# Nanobody substitutions against a glutaredoxin-like domain

The surface this nanobody covers combines hydrophobic strand residues, a helical face rich in lysine and arginine, and an acidic patch where a loop meets a strand. It belongs to the glutaredoxin-like domain (DUF836) of Corynebacterium kutscheri.

Target: MQHIVELMVRETCGSCKRIAEQIRPVIKQYNAIFIIRDVDLDPALSSEFGDRVPVIVVDGEEFACWEVDNNELAQALL

Starting nanobody: QVQLQESGGGLVQAGGSLRLSCAASGTGLRIEEMGWYRQAPGKEREFVAAIESGGITTYADSVKGRFTISRDNAKNTVYLQMNSLKPEDTAVYYCAVIASPGGSPVLRSYWGQGTQVTVSS

In silico complex, binder last:
């Protein structure tokens, strides 16, 4: 089963690059799809996530925001 | 702003080889990762291979040993050398790029239109 990890970001997000770099090794270890989405390109994403970026979404369900535990993410990608 | 141009797909006999290319262009583009995904009819898109700006490569288990990813930094182009092709490798192959355009510090994902690879038995 291949998982999809989406990271919601925006231009003004100071920590979004750090979080992307933090989770990327786990995503690659489990051969998941990694998609980084700019919420300001989609009004629905901006409305749902814009005030809380970075937001990590796994298989269409919100997993974490602002910070993430790589061990917990790895468990979700099994 | 960011454009991806894929090429190199086609029809090949099982055991044969193909080389895919994807060139990325855009003003002020900083590329962190280039890679390939694939989607067979009726199936979900799956990861194939990726190469980071520092040269580290990652492969899906199903292609390891048969496919080789490489990049030409001067041309912002990623290549996928596909050897020992099998009918199960038949899919649309999508170039995927994680980059920040125009001097932005924020990374975003970009996708190509896809190129068909068909492996006949």
């Amino acid at each position: 089963m291949q998982h999809i990890v989406e990271l919601m970001v925006r231009e003004t997000c100071g920590s979004c690059k750090r979080i992307a770099e933090q989770i990327r090794p786990v995503i690659k270890q489990y051969n998941a799809i990694f998609i980084i989405r700019d919420v300001d390109l989609d009004p629905a994403l901006s409305s749902e996530f814009g005030d809380r970026v970075p937001v990590i979404v796994v298989d269409g369900e919100e997993f974490a925001c602002w910070e993430v535990d790589n061990n917990e993410l790895a468990q979700a990608l099994l | 702003q960011v454009q991806l141009q894929e090429s190199g797909g086609g029809l090949v006999q099982a055991g044969g080889s193909l080389r895919l290319s994807c060139a990325a262009s855009g003003t002020g583009l900083r590329i962190e990762e280039m890679g390939w995904y694939r989607q067979a009819p009726g199936k979900e898109r799956e990861f194939v291979a990726a190469i980071e700006s520092g040269g580290i490569t990652t492969y899906a288990d199903s292609v390891k040993g048969r496919f080789t990813i490489s990049r030409d930094n001067a041309k912002n182009t990623v290549y996928l050398q596909m050897n020992s092709l099998k009918p199960e490798d038949t899919a649309v192959y999508y170039c995927a790029v994680i980059a920040s355009p125009g001097g932005s510090p924020v990374l975003r994902s970009y996708w190509g239109q896809g190129t068909q690879v068909t492996v006949s038995s």

Every structure and binding outcome here is computed, not measured. Numbering runs sequentially along each chain, without an antibody scheme. Each mutant is made from, and compared with, the incumbent: the best design so far.

## T58F, I98T and S104A

Binder Thr58 rests against target Lys28, Ile98 against target Phe34 and Ile36, and Ser104 hydrogen-bonds to target Glu11. Do T58F, I98T and S104A make the binder stick better?

Result: No, predicted binding is worse, with no reliable pose. Any of these substitutions could be responsible.

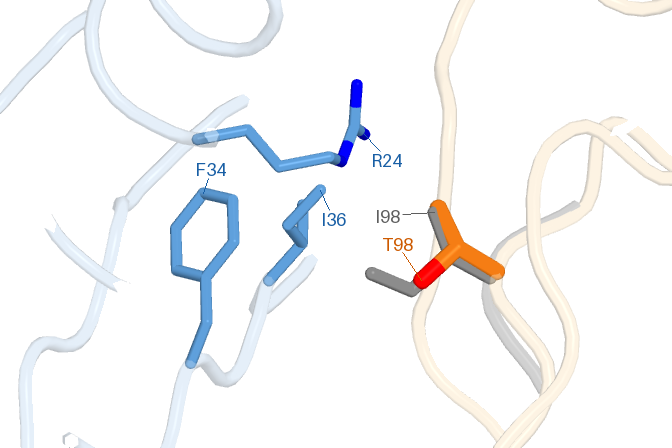
I98T beside target Arg24, Phe34 and Ile36, with the old side chain gray, the new orange and target residues blue. These views use one predicted model apiece and draw its polar contacts as dashes; the text counts only contacts that most of the models share.

## A50N, R108S and S109T

Binder Ala50 grazes target Lys28, Arg108 forms salt bridges with target Glu11 and Asp38, and Ser109 hydrogen-bonds to the target's Ile36 backbone. Is binding better after A50N, R108S and S109T?

Result: No, it is predicted to be worse. The pose is uncertain, but losing the salt bridges plausibly contributes.

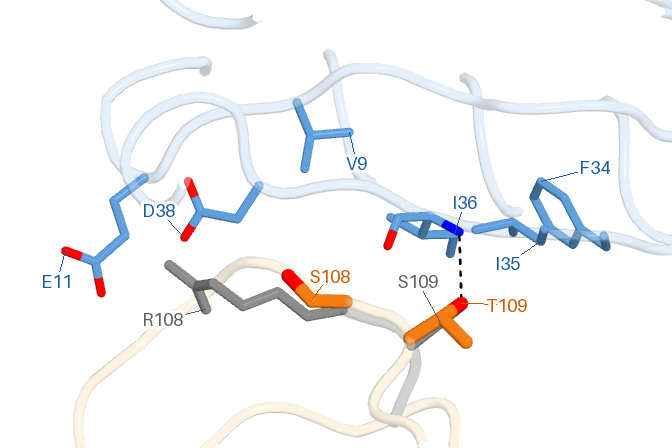
S109T and R108S near target Glu11, Ile35, Ile36 and Asp38.

## L107V, R108Y and S109E

Binder Leu107 brushes target Val9 and Ile36, just ahead of the bonds made by binder Arg108 and Ser109. Do L107V, R108Y and S109E raise binding?

Result: They don't; they sharply lower predicted binding. No dependable complex emerges. Removing positive charge while adding negative charge probably suits the acidic patch poorly.

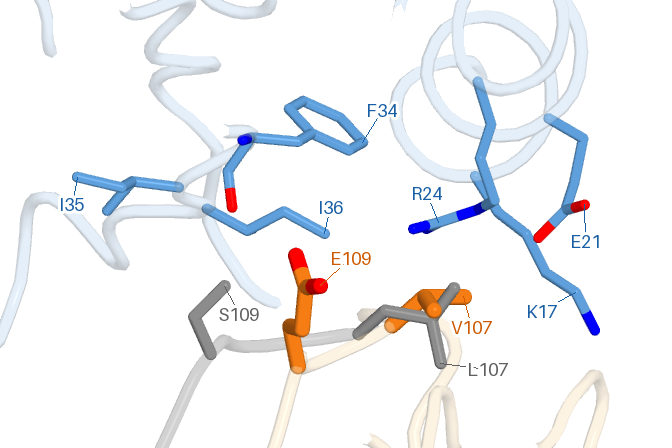
S109E and L107V near target Lys17, Glu21, Arg24 and Ile36.

## L107M

Binder Leu107 meets the target only lightly. Is L107M worth synthesizing for tighter binding?

Result: No, it is expected to bind worse. Its placement is unresolved, and leucine's sparse contacts do not explain the loss.

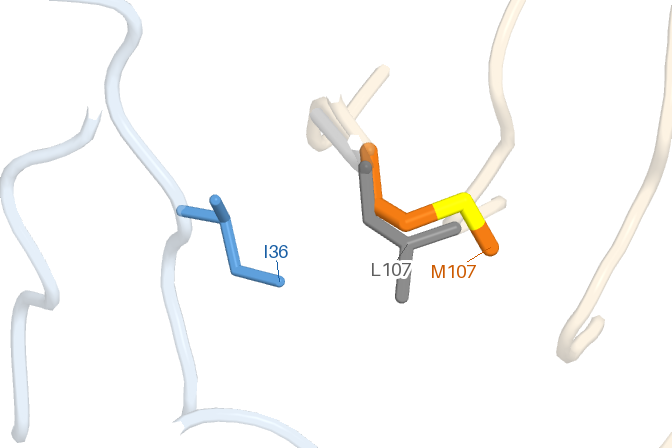
L107M beside target Ile36.

## E33Y

Binder Glu33, in CDR1, forms salt bridges with Arg24 and Lys28 on the target's helical face. Does E33Y make the binder stick better?

Result: No, modelled binding is far worse, with no trustworthy pose. Neutral tyrosine presumably cannot replace a carboxylate pairing with two positive groups.

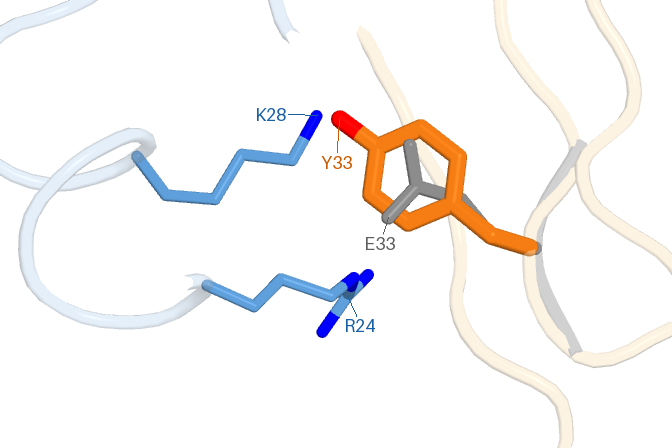
E33Y, laid onto the incumbent's pose, beside target Arg24 and Lys28.

## G103S

Binder Gly103, in CDR3, has no consistent target contact. Is binding better after G103S, or not?

Result: Better, yes, by prediction, and this mutant becomes the incumbent. Serine makes no lasting contact either; it may help by limiting the loop's flexibility.

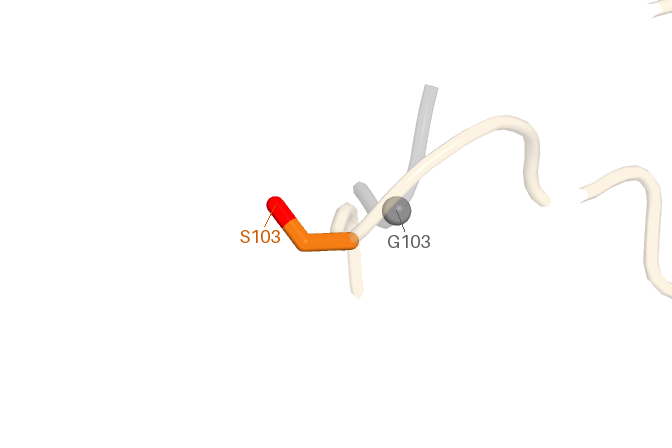
G103S, with no target residue close enough to draw.

## I98D

Binder Ile98, in CDR3, lies against target Phe34 and Ile36. Does I98D raise binding?

Result: It doesn't; predicted binding falls steeply. Asp98 keeps touching target Ile36 but trades Phe34 for a salt bridge with Arg24. Elsewhere, binder Glu32 gains a bridge to target Lys17, while binder Glu52, Ser104 and Leu107 lose contacts with target Lys28, Glu11 and Lys17, respectively. In this setting, the losses apparently outweigh the gains.

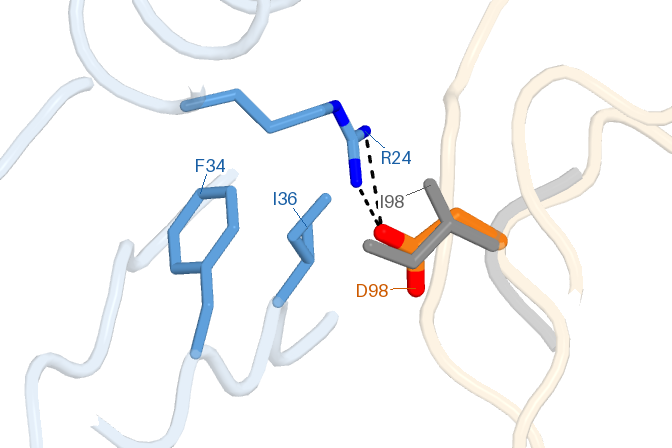
I98D beside target Arg24, Phe34 and Ile36.

## P105Y

Binder Pro105, in CDR3, skims target Glu11 and Lys17. Is P105Y worth making for tighter binding?

Result: No, it is expected to bind far worse, and it finds no convincing position. Proline may maintain the loop's shape, or tyrosine may be too large.

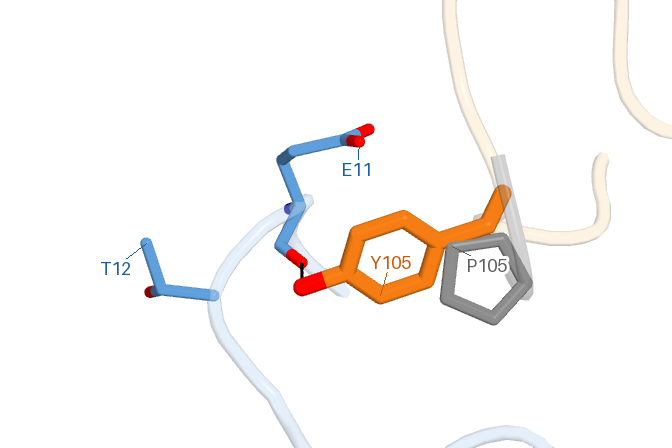
P105Y near target Glu11 and Thr12.

## T58V

Binder Thr58, in CDR2, leans on target Lys28. Does T58V improve the binder's grip?

Result: No, computed binding is much worse. Val58 has no persistent contact, and binder Glu52 loses its salt bridge to target Lys28. Valine resembles threonine in shape, which suggests the hydroxyl matters.

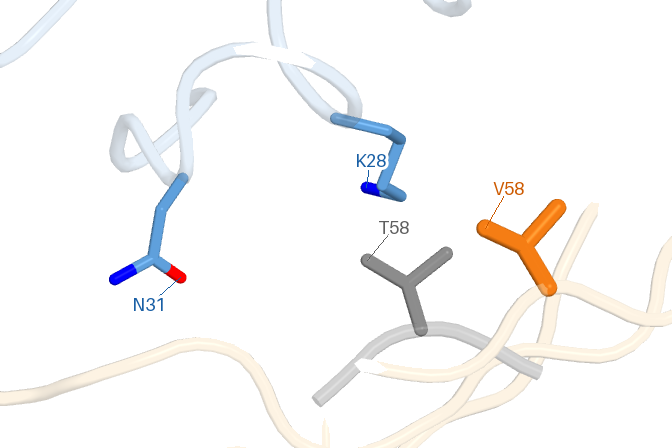
T58V near target Lys28 and Asn31.

## A50Y, P105D and V106N

Binder Ala50 and Pro105 touch the target lightly, while Val106 nestles against target Val9 and Glu11. Is binding better after A50Y, P105D and V106N?

Result: No, it is predicted to be far worse, with no settled pose. Crowding, charge repulsion or lost hydrophobic contact could each contribute.

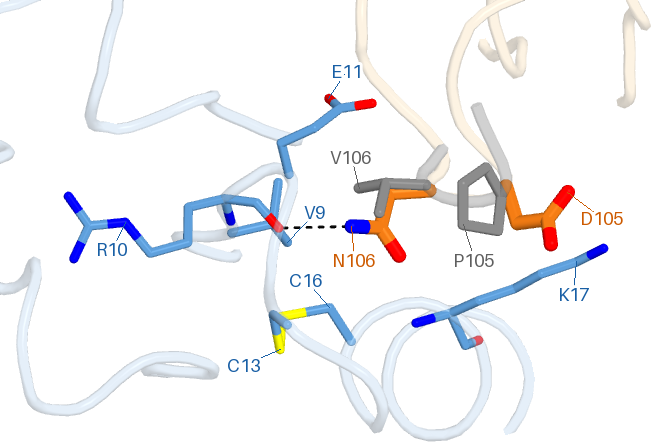
V106N and P105D near target Val9, Arg10, Glu11 and Lys17.

## I56T, I98D and P101L

Binder Ile56 (CDR2) and Pro101 (CDR3) lack regular contacts, while Ile98 touches target Phe34 and Ile36. Do I56T, I98D and P101L raise binding?

Result: They do, greatly, in the prediction, and all three enter the incumbent. Asp98 again bridges to target Arg24, and binder Glu32 and Glu33 settle against target Glu21 and Arg24, respectively. Binder Glu52 again loses its bridge, but Ser104 and Leu107 keep their contacts. Since I98D alone fares badly, one or both companions make the difference, perhaps through loop shape, as neither steadily touches the target.

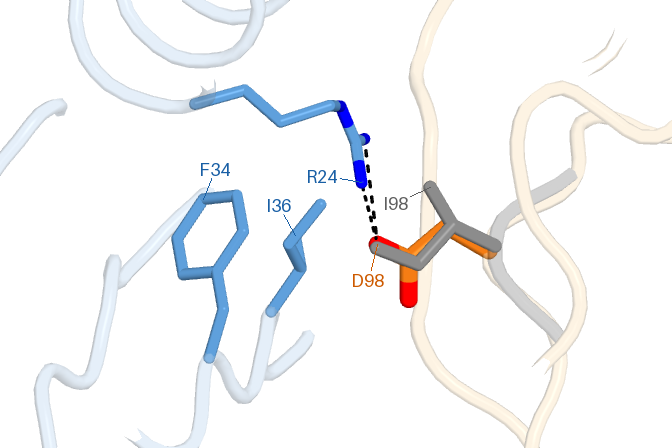
I98D among target Arg24, Phe34 and Ile36.

## E32D

Binder Glu32, in CDR1, sits against target Glu21 despite their like charges. Is E32D worth synthesizing?

Result: No, it is expected to bind much worse. Asp32 gains a salt bridge to target Arg24, but binder Asp98 loses its close fit against that arginine, as does binder Leu107 against target Lys17. The shorter acid may compete for an already engaged partner.

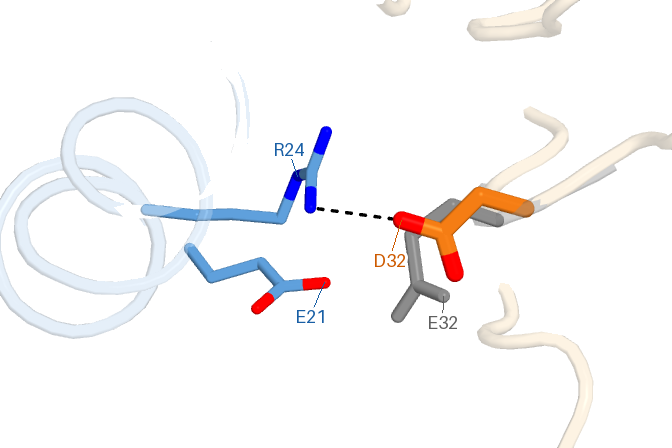
E32D beside target Glu21 and Arg24.

## S109F

Binder Ser109 lies along target Ile35 and Ile36, hydrogen-bonding to the latter's backbone through both its own backbone and its hydroxyl. Does S109F make the binder stick better?

Result: No, predicted binding is far worse, and no credible pose remains. Phenylalanine lacks the hydroxyl and probably forces the backbones apart.

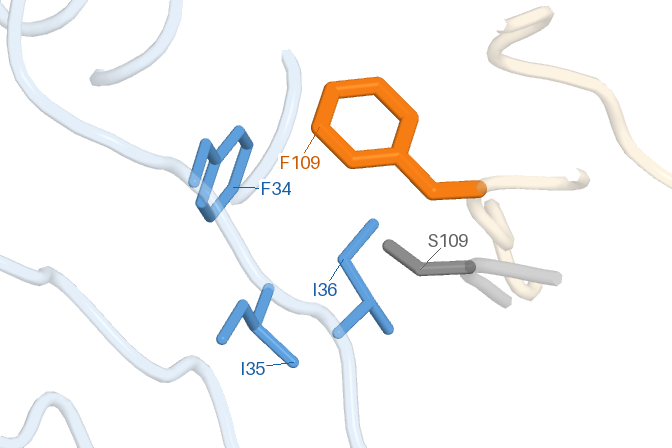
S109F beside target Phe34, Ile35 and Ile36.

## G54D

Binder Gly54, in CDR2, makes no sustained target contact. Is binding better after G54D, or not?

Result: Better, yes, as modelled, so G54D joins the incumbent. Asp54 gains no stable contact to explain this, though longer-range attraction to the basic helical face is possible.

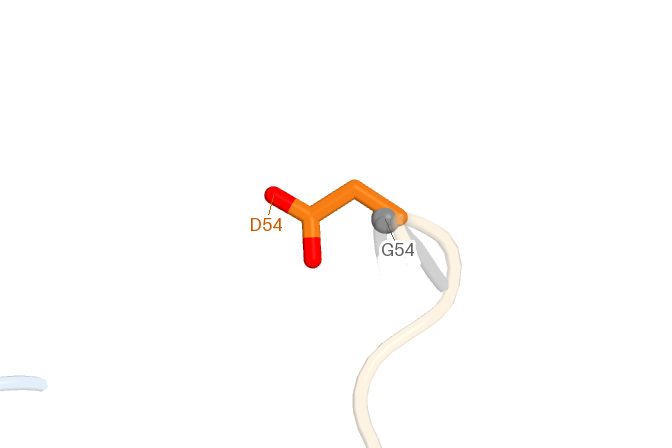
G54D, with no target residue near enough to show.

## R108W

Binder Arg108 pairs with target Glu11 and Asp38. Does R108W raise binding?

Result: It doesn't; computed binding drops sharply, leaving the pose undetermined. Tryptophan cannot form salt bridges, which this acidic patch seems to need.

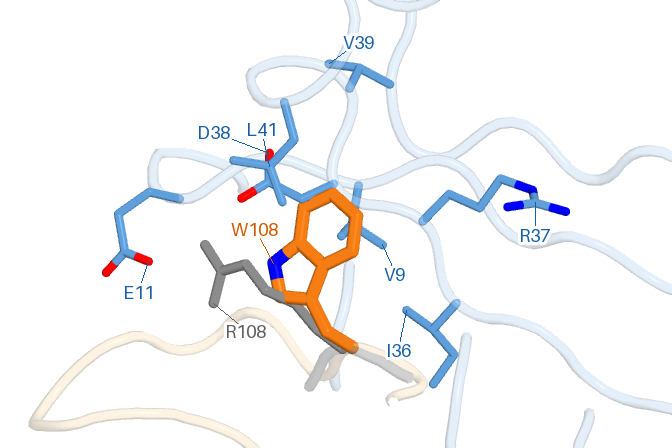
R108W, laid onto the incumbent's pose, near target Val9, Glu11 and Asp38.

## A50K, Y59Q and S109F

Binder Ala50 and Tyr59 graze target Lys28 and Asn31, respectively, while binder Ser109 holds the target's strand. Is a mutant with A50K, Y59Q and S109F worth making?

Result: No, it is expected to bind far worse, with no reliable placement. S109F, already damaging alone, may be explanation enough.

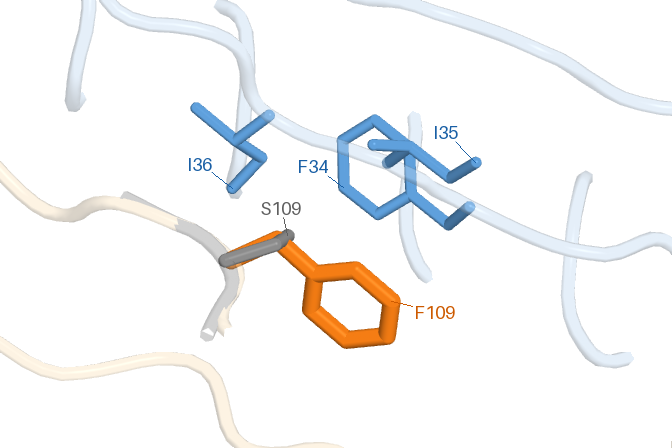
S109F, laid onto the incumbent's pose, beside target Phe34, Ile35 and Ile36.

## A50Y, V106D and R108N

Binder Ala50 brushes target Lys28, while binder Val106 and Arg108 cover target Val9, Glu11 and Asp38. Do A50Y, V106D and R108N tighten binding?

Result: No, predicted binding is much worse, and the pose is unclear. Adding an acid and removing a base beside the acidic patch probably contributes.

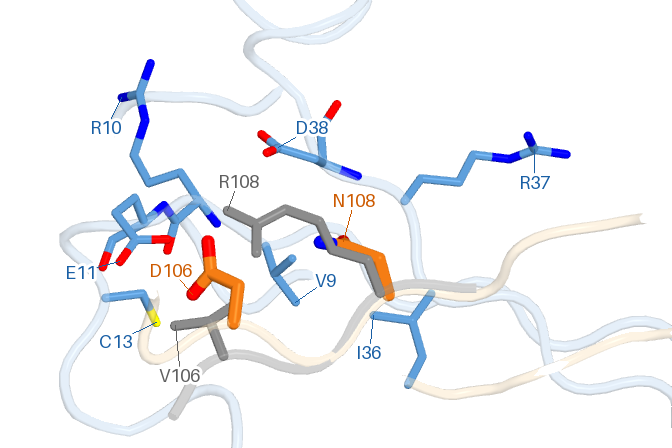
V106D and R108N, laid onto the incumbent's pose, near target Val9, Glu11 and Asp38.

## What does this target want from a binder?

The best design carries G54D, I56T, I98D, P101L and G103S. Its interface is confidently modelled, and its predicted binding is far better than the starting nanobody's.

Final nanobody: QVQLQESGGGLVQAGGSLRLSCAASGTGLRIEEMGWYRQAPGKEREFVAAIESDGTTTYADSVKGRFTISRDNAKNTVYLQMNSLKPEDTAVYYCAVDASLGSSPVLRSYWGQGTQVTVSS

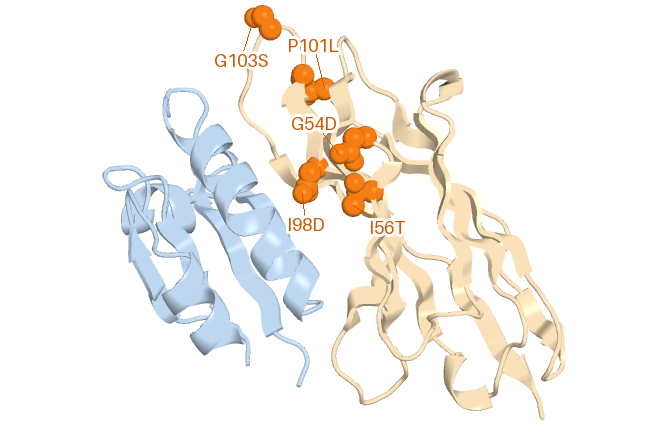
The final complex, with the target pale blue, the binder pale orange and substituted side chains as orange spheres.

The predictions favor complementary charges: an acid at binder position 33 for target Arg24 and Lys28, and arginine at 108 for target Glu11 and Asp38. Along the strand, they favor a small hydrogen-bonding serine at binder position 109, while framework Tyr37, Arg45 and Trp111 cover target Ile33. Binder Thr58 against target Lys28 and the longer acid at binder position 32 both outperform close chemical relatives. Binder Ser104 and Val106 hold target Glu11, though neither is tested alone.

Aspartate at binder position 98 is favored only alongside I56T and P101L, and the other predicted gains come from replacing loop glycines outside the direct contacts. The predictions argue against aromatic replacements at binder positions 33, 105, 108 and 109, and against assuming that lightly touching residues such as Pro105 and Leu107 are free to change.